# Reading a Binder's Contact Surface, One Substitution at a Time

## The target and its site

What are we looking at? The target is an RNA-binding protein from an unclassified member of the Chloroflexota, and the sequence here may be one domain of it.

Target sequence: MPLRDDLASLDAWGFAFPGPLRDELTALALAGVKTTTAGLFAEMEADGEALPAPGVREILLDTDQRPVAVIETVGCRVVRLADVDDRHAIDEGEGYANAAAFRASHERFWNGYIDDLRRRLGADFAIDDDTLVVLQRFRVVERLEPD

The binder is a minibinder of 73 residues.

Starting design: MKRSKYEEALNKAFRLARENGDPEAAERIKRAKREISERYEGSSPEEELDAEEAERIRELLYALADYRRFPRI

This is the structural model for those sequences.
């Protein structure tokens, strides 16, 4: 299917790594249950990514790298991991009751590839209170039909 | 989208493919860059690619999106 002209300039990415977690997070976003997401600021910088500004639209990709949604950033901020608020945690849509539950889950995710993180970001890189995280709030503005 | 924006995206994708040790992806990107250079030789970097070519490059870029090392959850 040819790409629509209004989508041609949009950056594209998918949640997490491809696989079951991406499938779950993608479904939550399409259902309107997940309206926030989080990532490591150090990884954003190492990849040369910029914070998406409010109003920026992007394409959400599924595990097969197919466009499934257009999302629009509502807001984006960088905070210490210790300063993540309960509202962000709840709005991630995964059933976190509060920021502590969010943190425990995200620490497990990031520590799952900590050796890779240290190779790219420095041997002393660690997930702790001062670790900077990118908190992005978004809305799905359009679902894209599969081919 | 302007030719220069696609070339920027391809240059980034090439760096990432090499950093992830994927010579097949790197070769696909080099071929795409060469095809643009040859077809648009002498044109403005502001010129847009034709629709079919833009689609091929975008599909390539989507296939390589996961070489970004900034997973969001």
């Amino acid at each position: 299917m040819p790409l629509r002209d209004d989508l041609a300039s949009l950056d594209a990415w998918g949640f997490a790594f491809p696989g079951p977690l991406r499938d779950e997070l993608t479904a939550l976003a399409l259902a309107g249950v997940k309206t926030t997401t989080a990532g490591l600021f150090a990884e954003m910088e190492a990849d040369g990514e910029a914070l998406p500004a409010p109003g920026v639209r992007e394409i959400l990709l599924d595990t097969d790298q197919r466009p499934v949604a257009v999302i629009e950033t509502v807001g984006c901020r960088v905070v210490r991991l210790a300063d993540v608020d309960d509202r962000h945690a709840i709005d991630e849509g995964e059933g976190y009751a509060n920021a502590a539950a969010f943190r425990a889950s995200h620490e497990r995710f990031w520590n799952g590839y900590i050796d890779d993180l240290r190779r790219r970001l420095g041997a002393d890189f660690a997930i702790d209170d001062d670790t900077l995280v990118v908190l992005q709030r978004f809305r799905v503005v359009e679902r894209l039909e599969p081919d | 989208m302007k030719r220069s924006k696609y070339e920027e995206a391809l240059n980034k994708a090439f760096r990432l493919a090499r950093e992830n040790g994927d010579p097949e992806a790197a070769e696909r990107i080099k071929r795409a860059k060469r095809e643009i250079s040859e077809r648009y030789e002498g044109s403005s970097p502001e010129e847009e690619l034709d629709a079919e070519e833009a689609e091929r490059i975008r599909e390539l870029l989507y296939a390589l999106a996961d070489y970004r090392r900034f997973p969001r959850i």

Where does the binder sit? Two of its helices, 1 and 3, and its C-terminal tail meet the target. The target's side of the site mixes acidic residues (Asp11, Asp47, Glu49, Asp116) with nonpolar and aromatic ones (Ala16, Phe17, Leu25, Phe109).

Structures and outcomes alike are computed, not measured: each binding change is a structure prediction model's score for the variant's interface. Each variant is built on the reference, the best design so far, and replaces it only if superior.

## The tail and helix 3

Q: Tyr62 sits on helix 3; Arg69, Phe70 and Pro71 sit in the tail. What follows from asparagine in place of Tyr62, glutamate in place of Arg69, leucine in place of Phe70 and valine in place of Pro71?

A: The variant is far inferior by the score. In the reference, Tyr62 lies against the target's Ala12, Leu61 and Pro67, Arg69 forms a salt bridge with Asp116, Phe70 sits among Gly39, Glu43, Met44, Glu49 and Val134, and Pro71 meets Ala16, Phe17 and Phe109. The model settles on no clear placement for the variant, so its new contacts can't be read. Putting a negative charge near Asp116 may contribute.

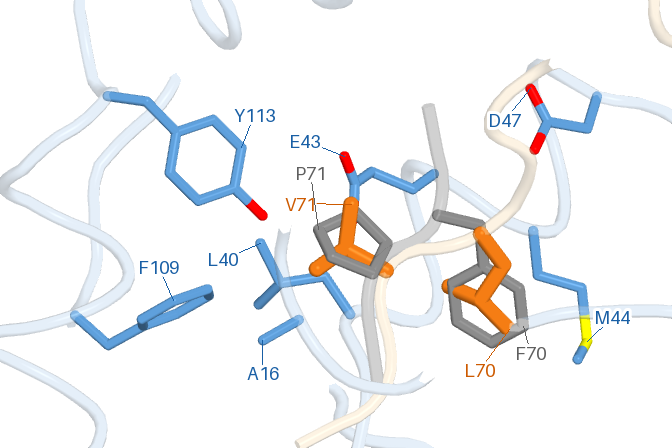
Close-up of valine in place of Pro71 and leucine in place of Phe70, old side chains gray, new ones orange, and target residues, including Ala16, Met44 and Phe109, blue. Throughout, dashed lines are the polar contacts of just the one model drawn; the text follows the consensus of the predictions, so the two can differ.

Q: Now take valine in place of Glu55, glutamate in place of Arg58, isoleucine in place of Tyr62 and asparagine in place of Arg68. The first three are on helix 3, the last in the tail. How does this compare?

A: By the score it is inferior. Val55 still touches the target's Pro2, but Glu58 keeps only Ala8 and loses Leu3, and Ile62 merely grazes Leu61, Gln65 and Pro67. Arg68 had salt bridges with the target's Asp11 and Glu49; Asn68 holds nothing steadily. Asparagine carries no charge, which plausibly accounts for part of the loss.

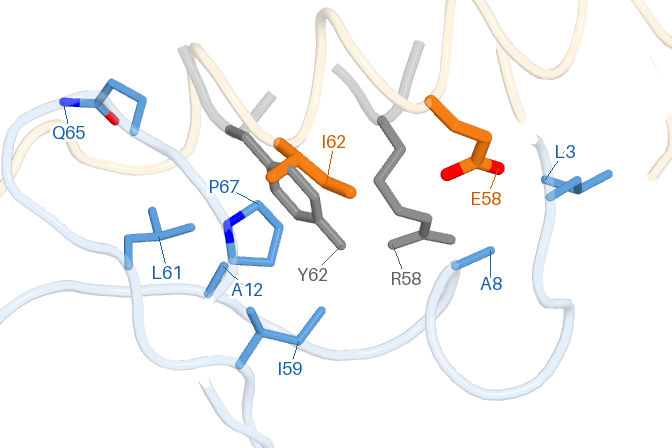
Close-up of isoleucine in place of Tyr62 and glutamate in place of Arg58, with target residues including Leu3, Ala8, Ala12 and Leu61.

## Helix 1 and the N-terminus

Q: Three positions on helix 1 change, with phenylalanine in place of Ala13, tyrosine in place of Leu16 and arginine in place of Asn20, while helix 3 receives arginine in place of Glu55. What does the model make of it?

A: This variant is superior by the score, and all four substitutions pass into the reference. Leu16 only brushed the target's Asp47; Tyr16 rests against it and hydrogen-bonds to both its side chain and its backbone. A polar, aromatic side chain probably suits that spot. Arg55 still meets Pro2, while Phe13 and Arg20 make no steady contact, so their share remains unknown.

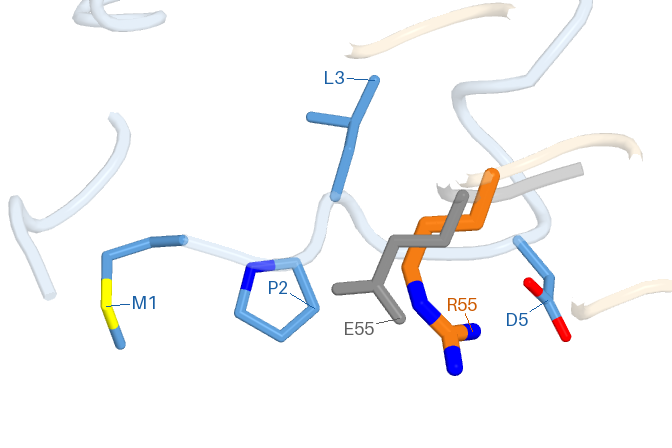
Close-up of arginine in place of Glu55, with the target's Met1, Pro2, Leu3 and Asp5.

Q: One substitution alone: glycine in place of Met1, at the very start of the chain. Does the interface notice?

A: It does, and the variant is superior by the score; Gly1 joins the reference. The contacts don't say why. Met1 lay against the target's Ser9, whereas Gly1 only skims Ala8 and Ser9, so the predicted gain comes with less contact, not more.

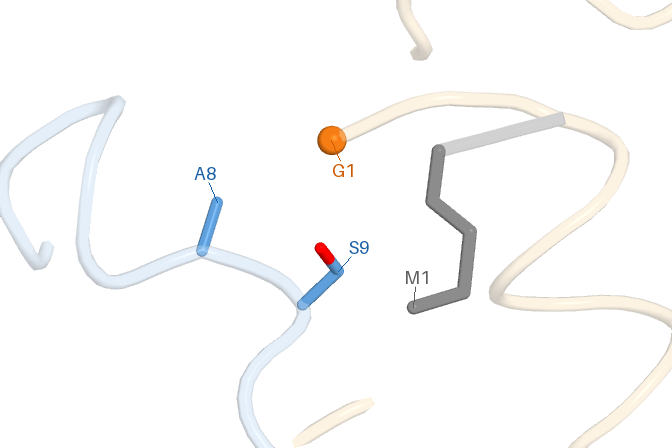
Close-up of glycine in place of Met1, with the target's Ala8 and Ser9.

## The tail, and helix 1 beside Asp47

Q: Suppose asparagine stands in place of Asp66, at the end of helix 3, with lysine in place of Arg68, glutamine in place of Arg72 and valine in place of Ile73 in the tail. These are all fairly close relatives. Is the interface tolerant?

A: Far inferior, by the score. Asp66 had a salt bridge with the target's Arg22, Arg72 lay against Trp13, Thr37 and Ala38, and Ile73 met Ala16, Leu25, His106 and Phe109. No dependable placement emerges for the variant, so the new contacts stay unknown. Asparagine cannot replace the charge of Asp66, a likely cost among four simultaneous changes.

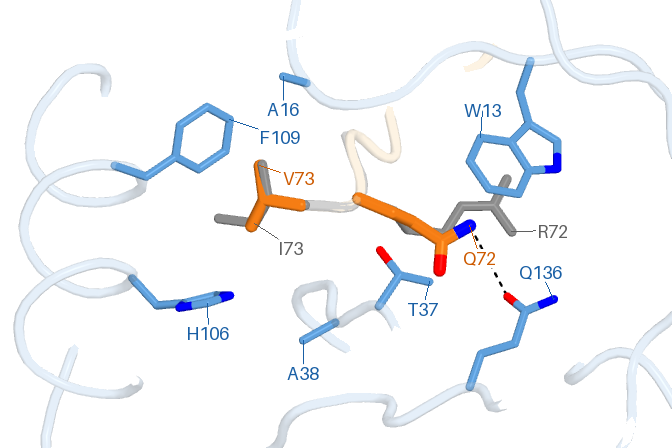
Close-up of valine in place of Ile73 and glutamine in place of Arg72, with target residues including Trp13, Thr37, Phe109 and Gln136.

Q: What if methionine returns in place of Gly1, leucine returns in place of Tyr16, and lysine takes the place of Arg56 on helix 3?

A: The variant is inferior by the score. Met1 regains its contact with the target's Ala8 and Ser9, yet Leu16 gives up the hydrogen bonds Tyr16 made to Asp47 and Glu49. Leucine's nonpolar side chain cannot form them, which plausibly matters here. Position 56 has no steady contact either way.

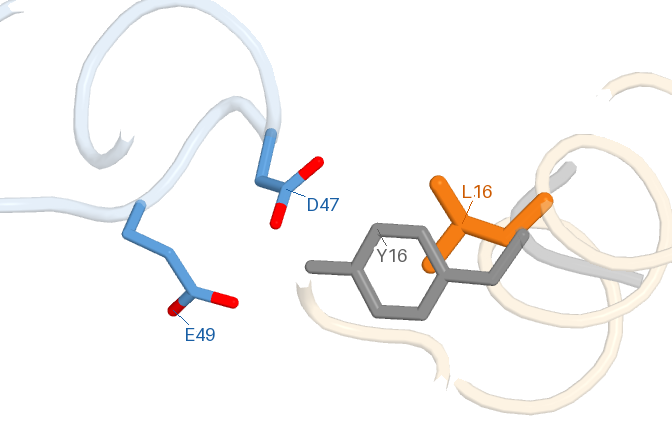
Close-up of leucine in place of Tyr16, with the target's Asp47 and Glu49.

Q: Near the start of helix 1, methionine goes in place of Lys5, with nothing else altered. Does losing the positive charge matter?

A: Hardly: the two are level by the score, and the reference keeps Lys5. Either side chain rests against the target's Ser9. With no salt bridge here to lose, the charge seems to count for little.

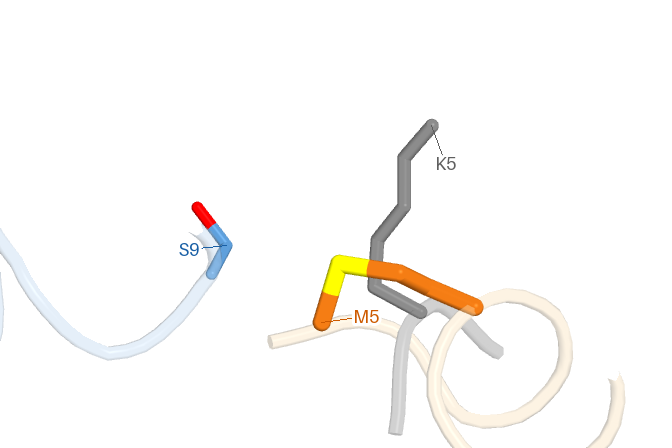
Close-up of methionine in place of Lys5, with the target's Ser9.

Q: Next come leucine in place of Arg58 on helix 3, and methionine in place of Arg68, lysine in place of Arg72 and methionine in place of Ile73 in the tail. Which contacts survive?

A: The variant is far inferior by the score, although many contacts survive. Lys72 keeps all those of Arg72, and Met73 loses only Ala16. Leu58 lets go of the target's Leu3. Met68 gives up the salt bridges with Asp11 and Glu49, since it has no charge, and this is a plausible part of the cost. Arg69 picks up salt bridges with Glu49 and Glu58, but Lys12 loses its own with Glu49.

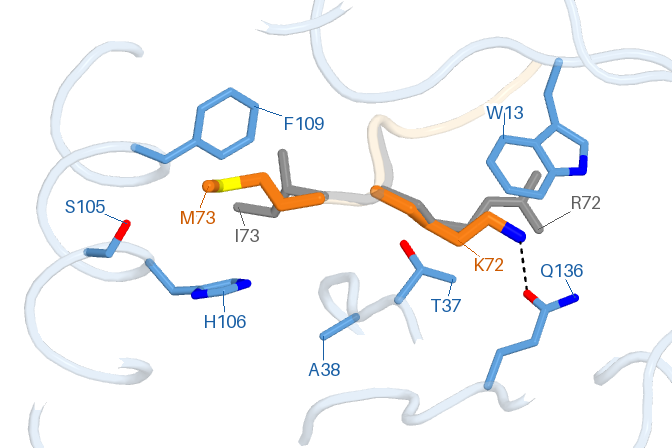
Close-up of methionine in place of Ile73 and lysine in place of Arg72, with target residues including Trp13, Ala38, His106 and Gln136.

## The start of helix 1, beside Ser9

Q: Return to Lys5, this time with proline in its place and no other change. Is it as forgiving as before?

A: No, this variant is inferior by the score. Pro5 has no steady contact with the target, and nearby Tyr6 loses its hydrogen bond to the backbone of Ala8. Proline's side chain is shorter than lysine's or methionine's, which may be why Ser9 is left uncovered.

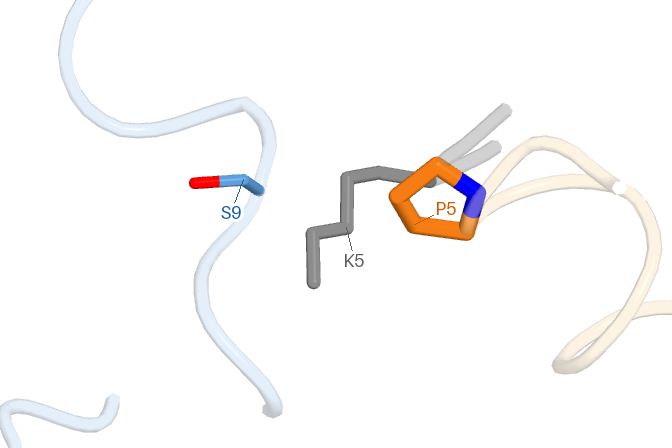
Close-up of proline in place of Lys5, with the target's Ser9.

Q: Consider phenylalanine in place of Tyr6 and lysine in place of Ala9, both on helix 1, together with glutamate back in place of Arg55. What changes at the target?

A: The variant is superior by the score, and all three substitutions are carried forward. Phe6 exchanges a hydrogen bond for direct packing against the target's Ala8. Lys9, where alanine made no steady contact, now bonds to the backbone of Ser9 and forms a salt bridge with Asp11. Glu55 sits against Pro2. A positive charge opposite Asp11 is a reasonable explanation, though the three changes are not separated.

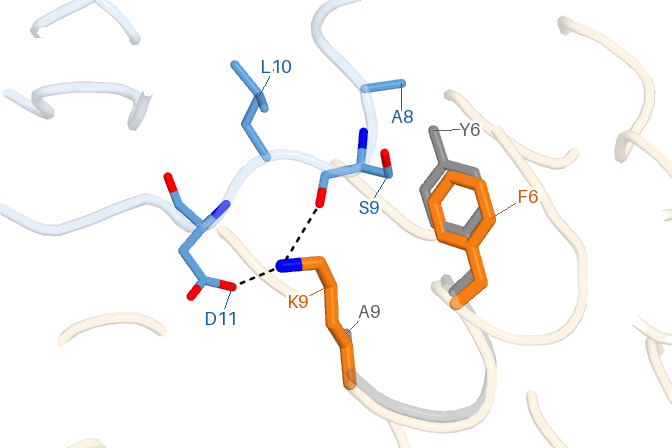
Close-up of lysine in place of Ala9 and phenylalanine in place of Tyr6, with the target's Ala8, Ser9, Leu10 and Asp11.

## Both helices and the tail together

Q: What happens with glycine in place of Lys12 on helix 1, lysine in place of Arg58 on helix 3, and, in the tail, valine in place of Pro71 and alanine in place of Ile73?

A: Inferior by the score. Lys58 and Val71 retain the old contacts, and Val71 even adds a backbone hydrogen bond to the target's Glu43. Gly12, however, loses the salt bridge with Glu49, and Ala73 no longer reaches Leu25 or His106. Missing charge at one position and missing bulk at the other are the likelier causes.

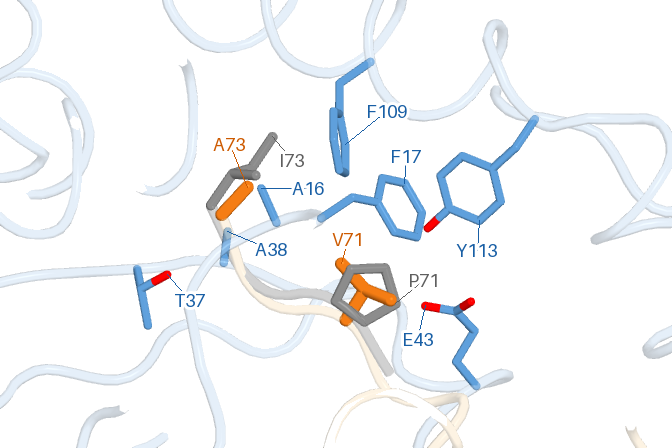
Close-up of alanine in place of Ile73 and valine in place of Pro71, with target residues including Ala16, Phe17, Thr37 and Phe109.

Q: Now try alanine in place of Phe6, alanine in place of Tyr62, serine in place of Asp66 and leucine in place of Pro71. How much of the interface remains?

A: This variant is far inferior by the score. Ala6 and Ser66 have no steady contact, so packing on the target's Ala8 and the salt bridge with Arg22 both vanish. Ala62 keeps Leu61 but loses Leu3, Ala12 and Pro67. Leu71 trades Ala16 for Tyr113. Smaller side chains at 6 and 62 plausibly leave the surface uncovered.

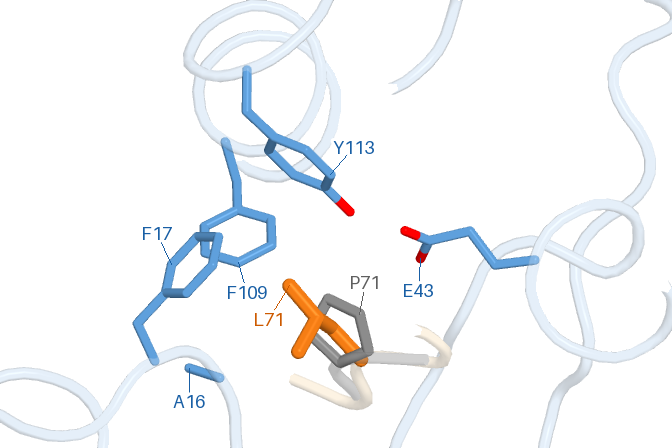
Close-up of leucine in place of Pro71, with the target's Ala16, Phe17, Glu43, Phe109 and Tyr113.

Q: Arginine goes in place of Phe6, and on helix 3 phenylalanine goes in place of Tyr62 and tyrosine in place of Ala63. Can one aromatic stand in for another?

A: By the score the variant is far inferior, yet Phe62 itself keeps every contact of Tyr62 and adds the target's Ile59. Tyr63 brushes Gln65 just as alanine did. Arg6 loses Ala8, and both Lys9 and Arg15 lose hydrogen bonds to the target's backbone. Swapping a nonpolar aromatic for a charged chain at 6 may be to blame, but the contacts don't fully explain so large a drop.

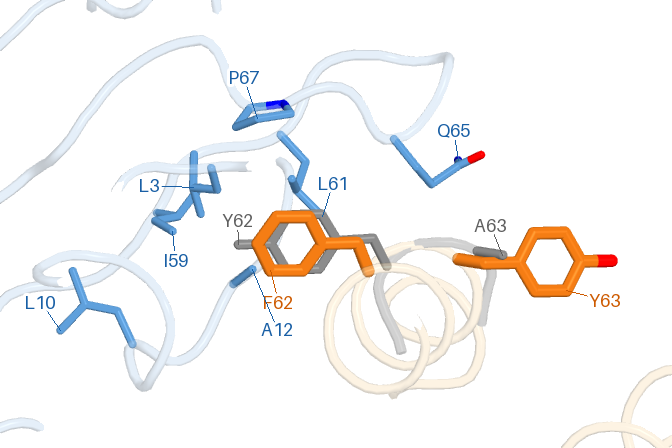
Close-up of phenylalanine in place of Tyr62 and tyrosine in place of Ala63, with target residues including Leu3, Ala12, Ile59 and Gln65.

Q: Three tail positions change at once: asparagine in place of Arg68, valine in place of Pro71, histidine in place of Arg72. What is lost?

A: The variant is inferior by the score. Arg68 now pairs with the target's Asp47, and Asn68 only skims that residue. Val71 keeps its neighbours. His72 holds on to Trp13 but drops Thr37, Ala38 and the hydrogen bond to Gln136. Histidine is smaller than arginine, so shorter reach may be part of the reason.

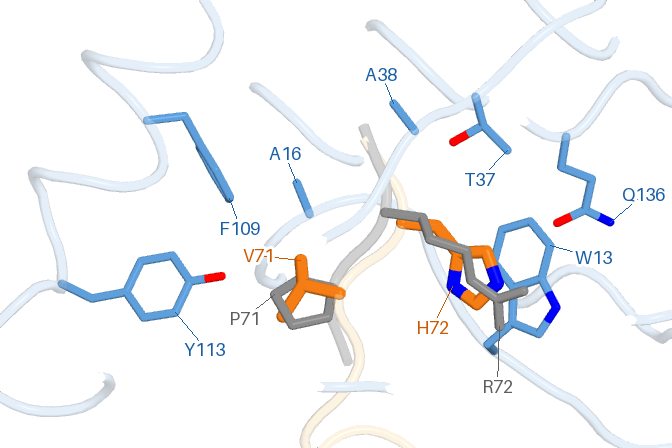
Close-up of histidine in place of Arg72 and valine in place of Pro71, with target residues including Trp13, Thr37, Ala38 and Gln136.

## Charge and packing across the site

Q: What of glutamate in place of Lys12 on helix 1, with leucine in place of Tyr62 and methionine in place of Ala65 on helix 3?

A: It is far inferior by the score. Lys12 has a salt bridge with the target's Glu49, Tyr62 covers Leu3, Ala12, Leu61 and Pro67, and Ala65 lightly touches Ala12 and Leu61. The variant's placement is too uncertain to show what replaces them. Glutamate near Glu49 would set like charges together, a probable contributor.

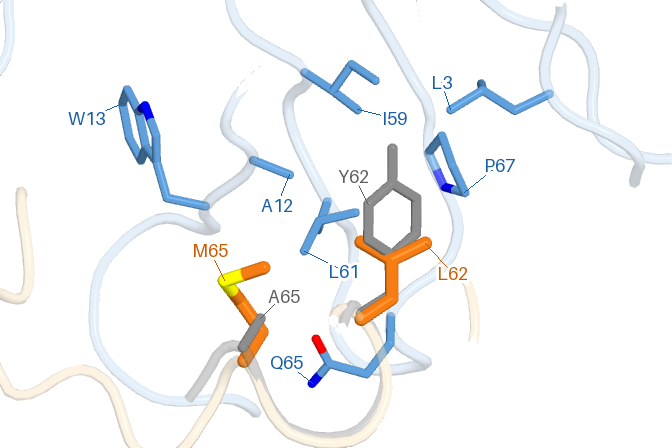
Close-up of leucine in place of Tyr62 and methionine in place of Ala65, with target residues including Leu3, Ala12, Leu61 and Pro67.

Q: Take aspartate in place of Gly1, arginine in place of Tyr62, alanine in place of Pro71 and methionine in place of Arg72. Which matter?

A: The set is far inferior by the score, and no single member can be blamed. Ala71 preserves the contacts of Pro71, and Asp1 makes only a light touch on the target's Ser9. Arg62 loses Leu61 and Pro67, while Met72 loses the hydrogen bond to Gln136. A charged chain is probably a poor match for the nonpolar patch under position 62.

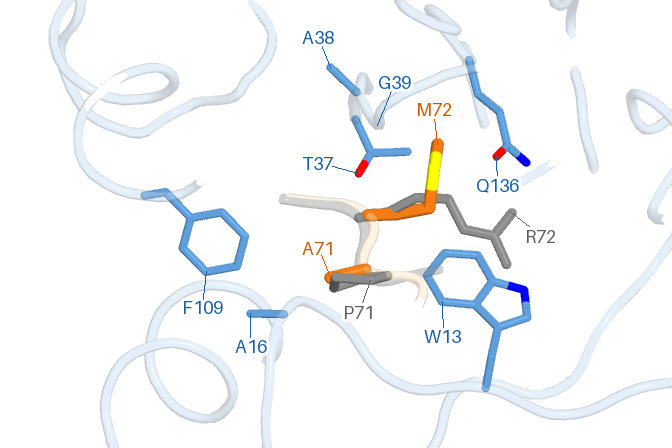
Close-up of methionine in place of Arg72 and alanine in place of Pro71, with target residues including Trp13, Ala16, Gly39 and Gln136.

Q: Helix 1 takes alanine in place of Lys12, lysine in place of Arg15 and isoleucine in place of Tyr16, and helix 3 takes arginine in place of Asp66. What is left to hold on?

A: Far inferior by the score. None of the three new helix 1 side chains has a steady contact, so the links to the target's Asp47 and Glu49 disappear. Arg66 only brushes Gln65. It also brings a positive charge towards Arg22, where Asp66 had formed a salt bridge, and that reversal likely hurts.

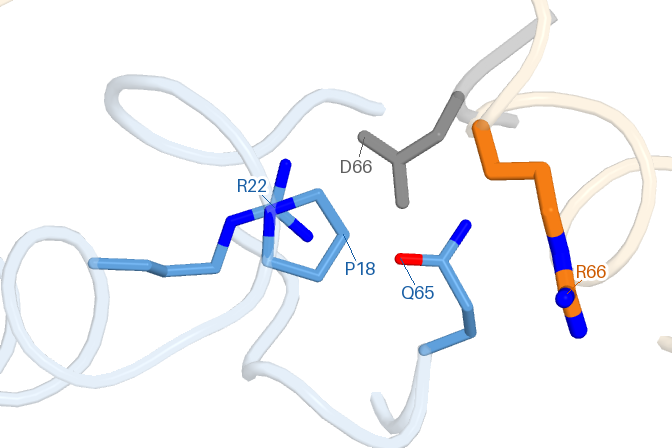
Close-up of arginine in place of Asp66, with the target's Pro18, Arg22 and Gln65.

Q: Finally, asparagine goes in place of Phe6, glutamine in place of Asp66, leucine in place of Pro71 and tyrosine in place of Ile73. Can a larger residue at the chain's end help?

A: The variant is far inferior by the score, despite new contacts. Tyr73 reaches the target's Leu21 and Glu94 and hydrogen-bonds to Ser105, but loses Ala16. Asn6 lets go of Ala8, and Gln66 loses the salt bridge with Arg22. Glutamine's lack of charge is a plausible part of the cost.

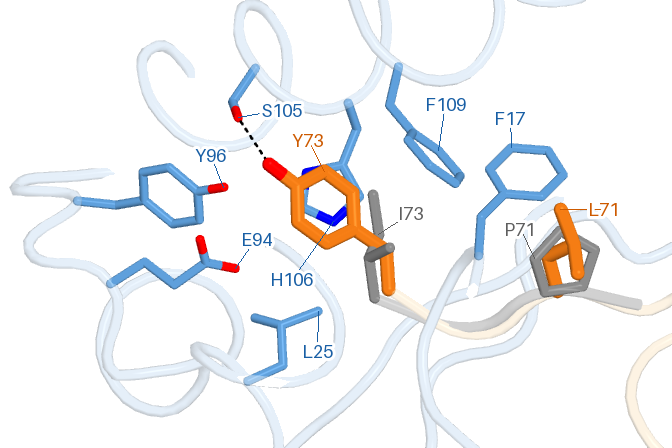
Close-up of tyrosine in place of Ile73 and leucine in place of Pro71, with target residues including Phe17, Leu25, Ser105 and Phe109.

## The final design

The best design overall is the reference that carries Gly1, Phe6, Lys9, Phe13, Tyr16 and Arg20, with Glu55 as at the start. It is far superior to the starting design by the score, and its interface is predicted with confidence. Whether it really binds is unknown.

Final design: GKRSKFEEKLNKFFRYARERGDPEAAERIKRAKREISERYEGSSPEEELDAEEAERIRELLYALADYRRFPRI

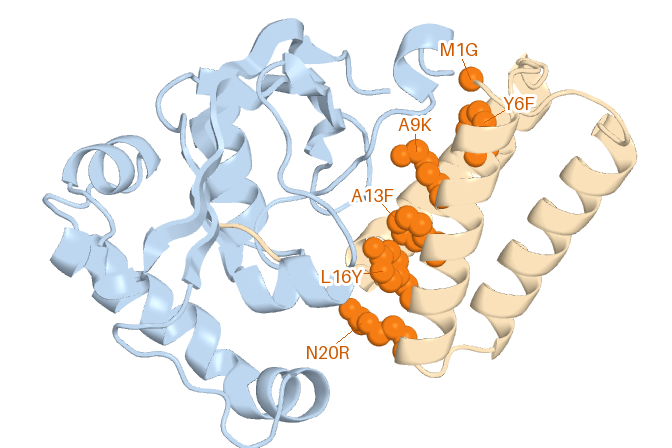
The whole final complex, target pale blue and binder pale orange, with the side chains that differ from the start as orange spheres.

## What this target wants from a binder

What do the predictions favor? On helix 1, they favor an aromatic, nonpolar Phe6 against the target's Ala8, positive Lys9 and Lys12 near Asp11 and Glu49, and Tyr16 bonding to Asp47. On helix 3, they favor a broad aromatic at 62 over Leu3, Ala12, Leu61 and Pro67, and a negative Asp66 for Arg22. In the tail, Arg68 and Arg69 answer acidic residues, Phe70 and Pro71 cover nonpolar surface, Arg72 spans Trp13 to Gln136, and Ile73 fills the spot near Leu25 and Phe109.

What is best avoided? Lost or reversed charge at 12, 66 and 68, and small or polar side chains at 6. These lessons stay tentative, because the substitutions there came in groups, as did every one at 62 and in the tail. Only three were tested alone: glycine for Met1 is favored, while Lys5 accepts methionine but not proline. Keeping contacts is no guarantee either, since valine at 71 kept them in two variants that were still inferior.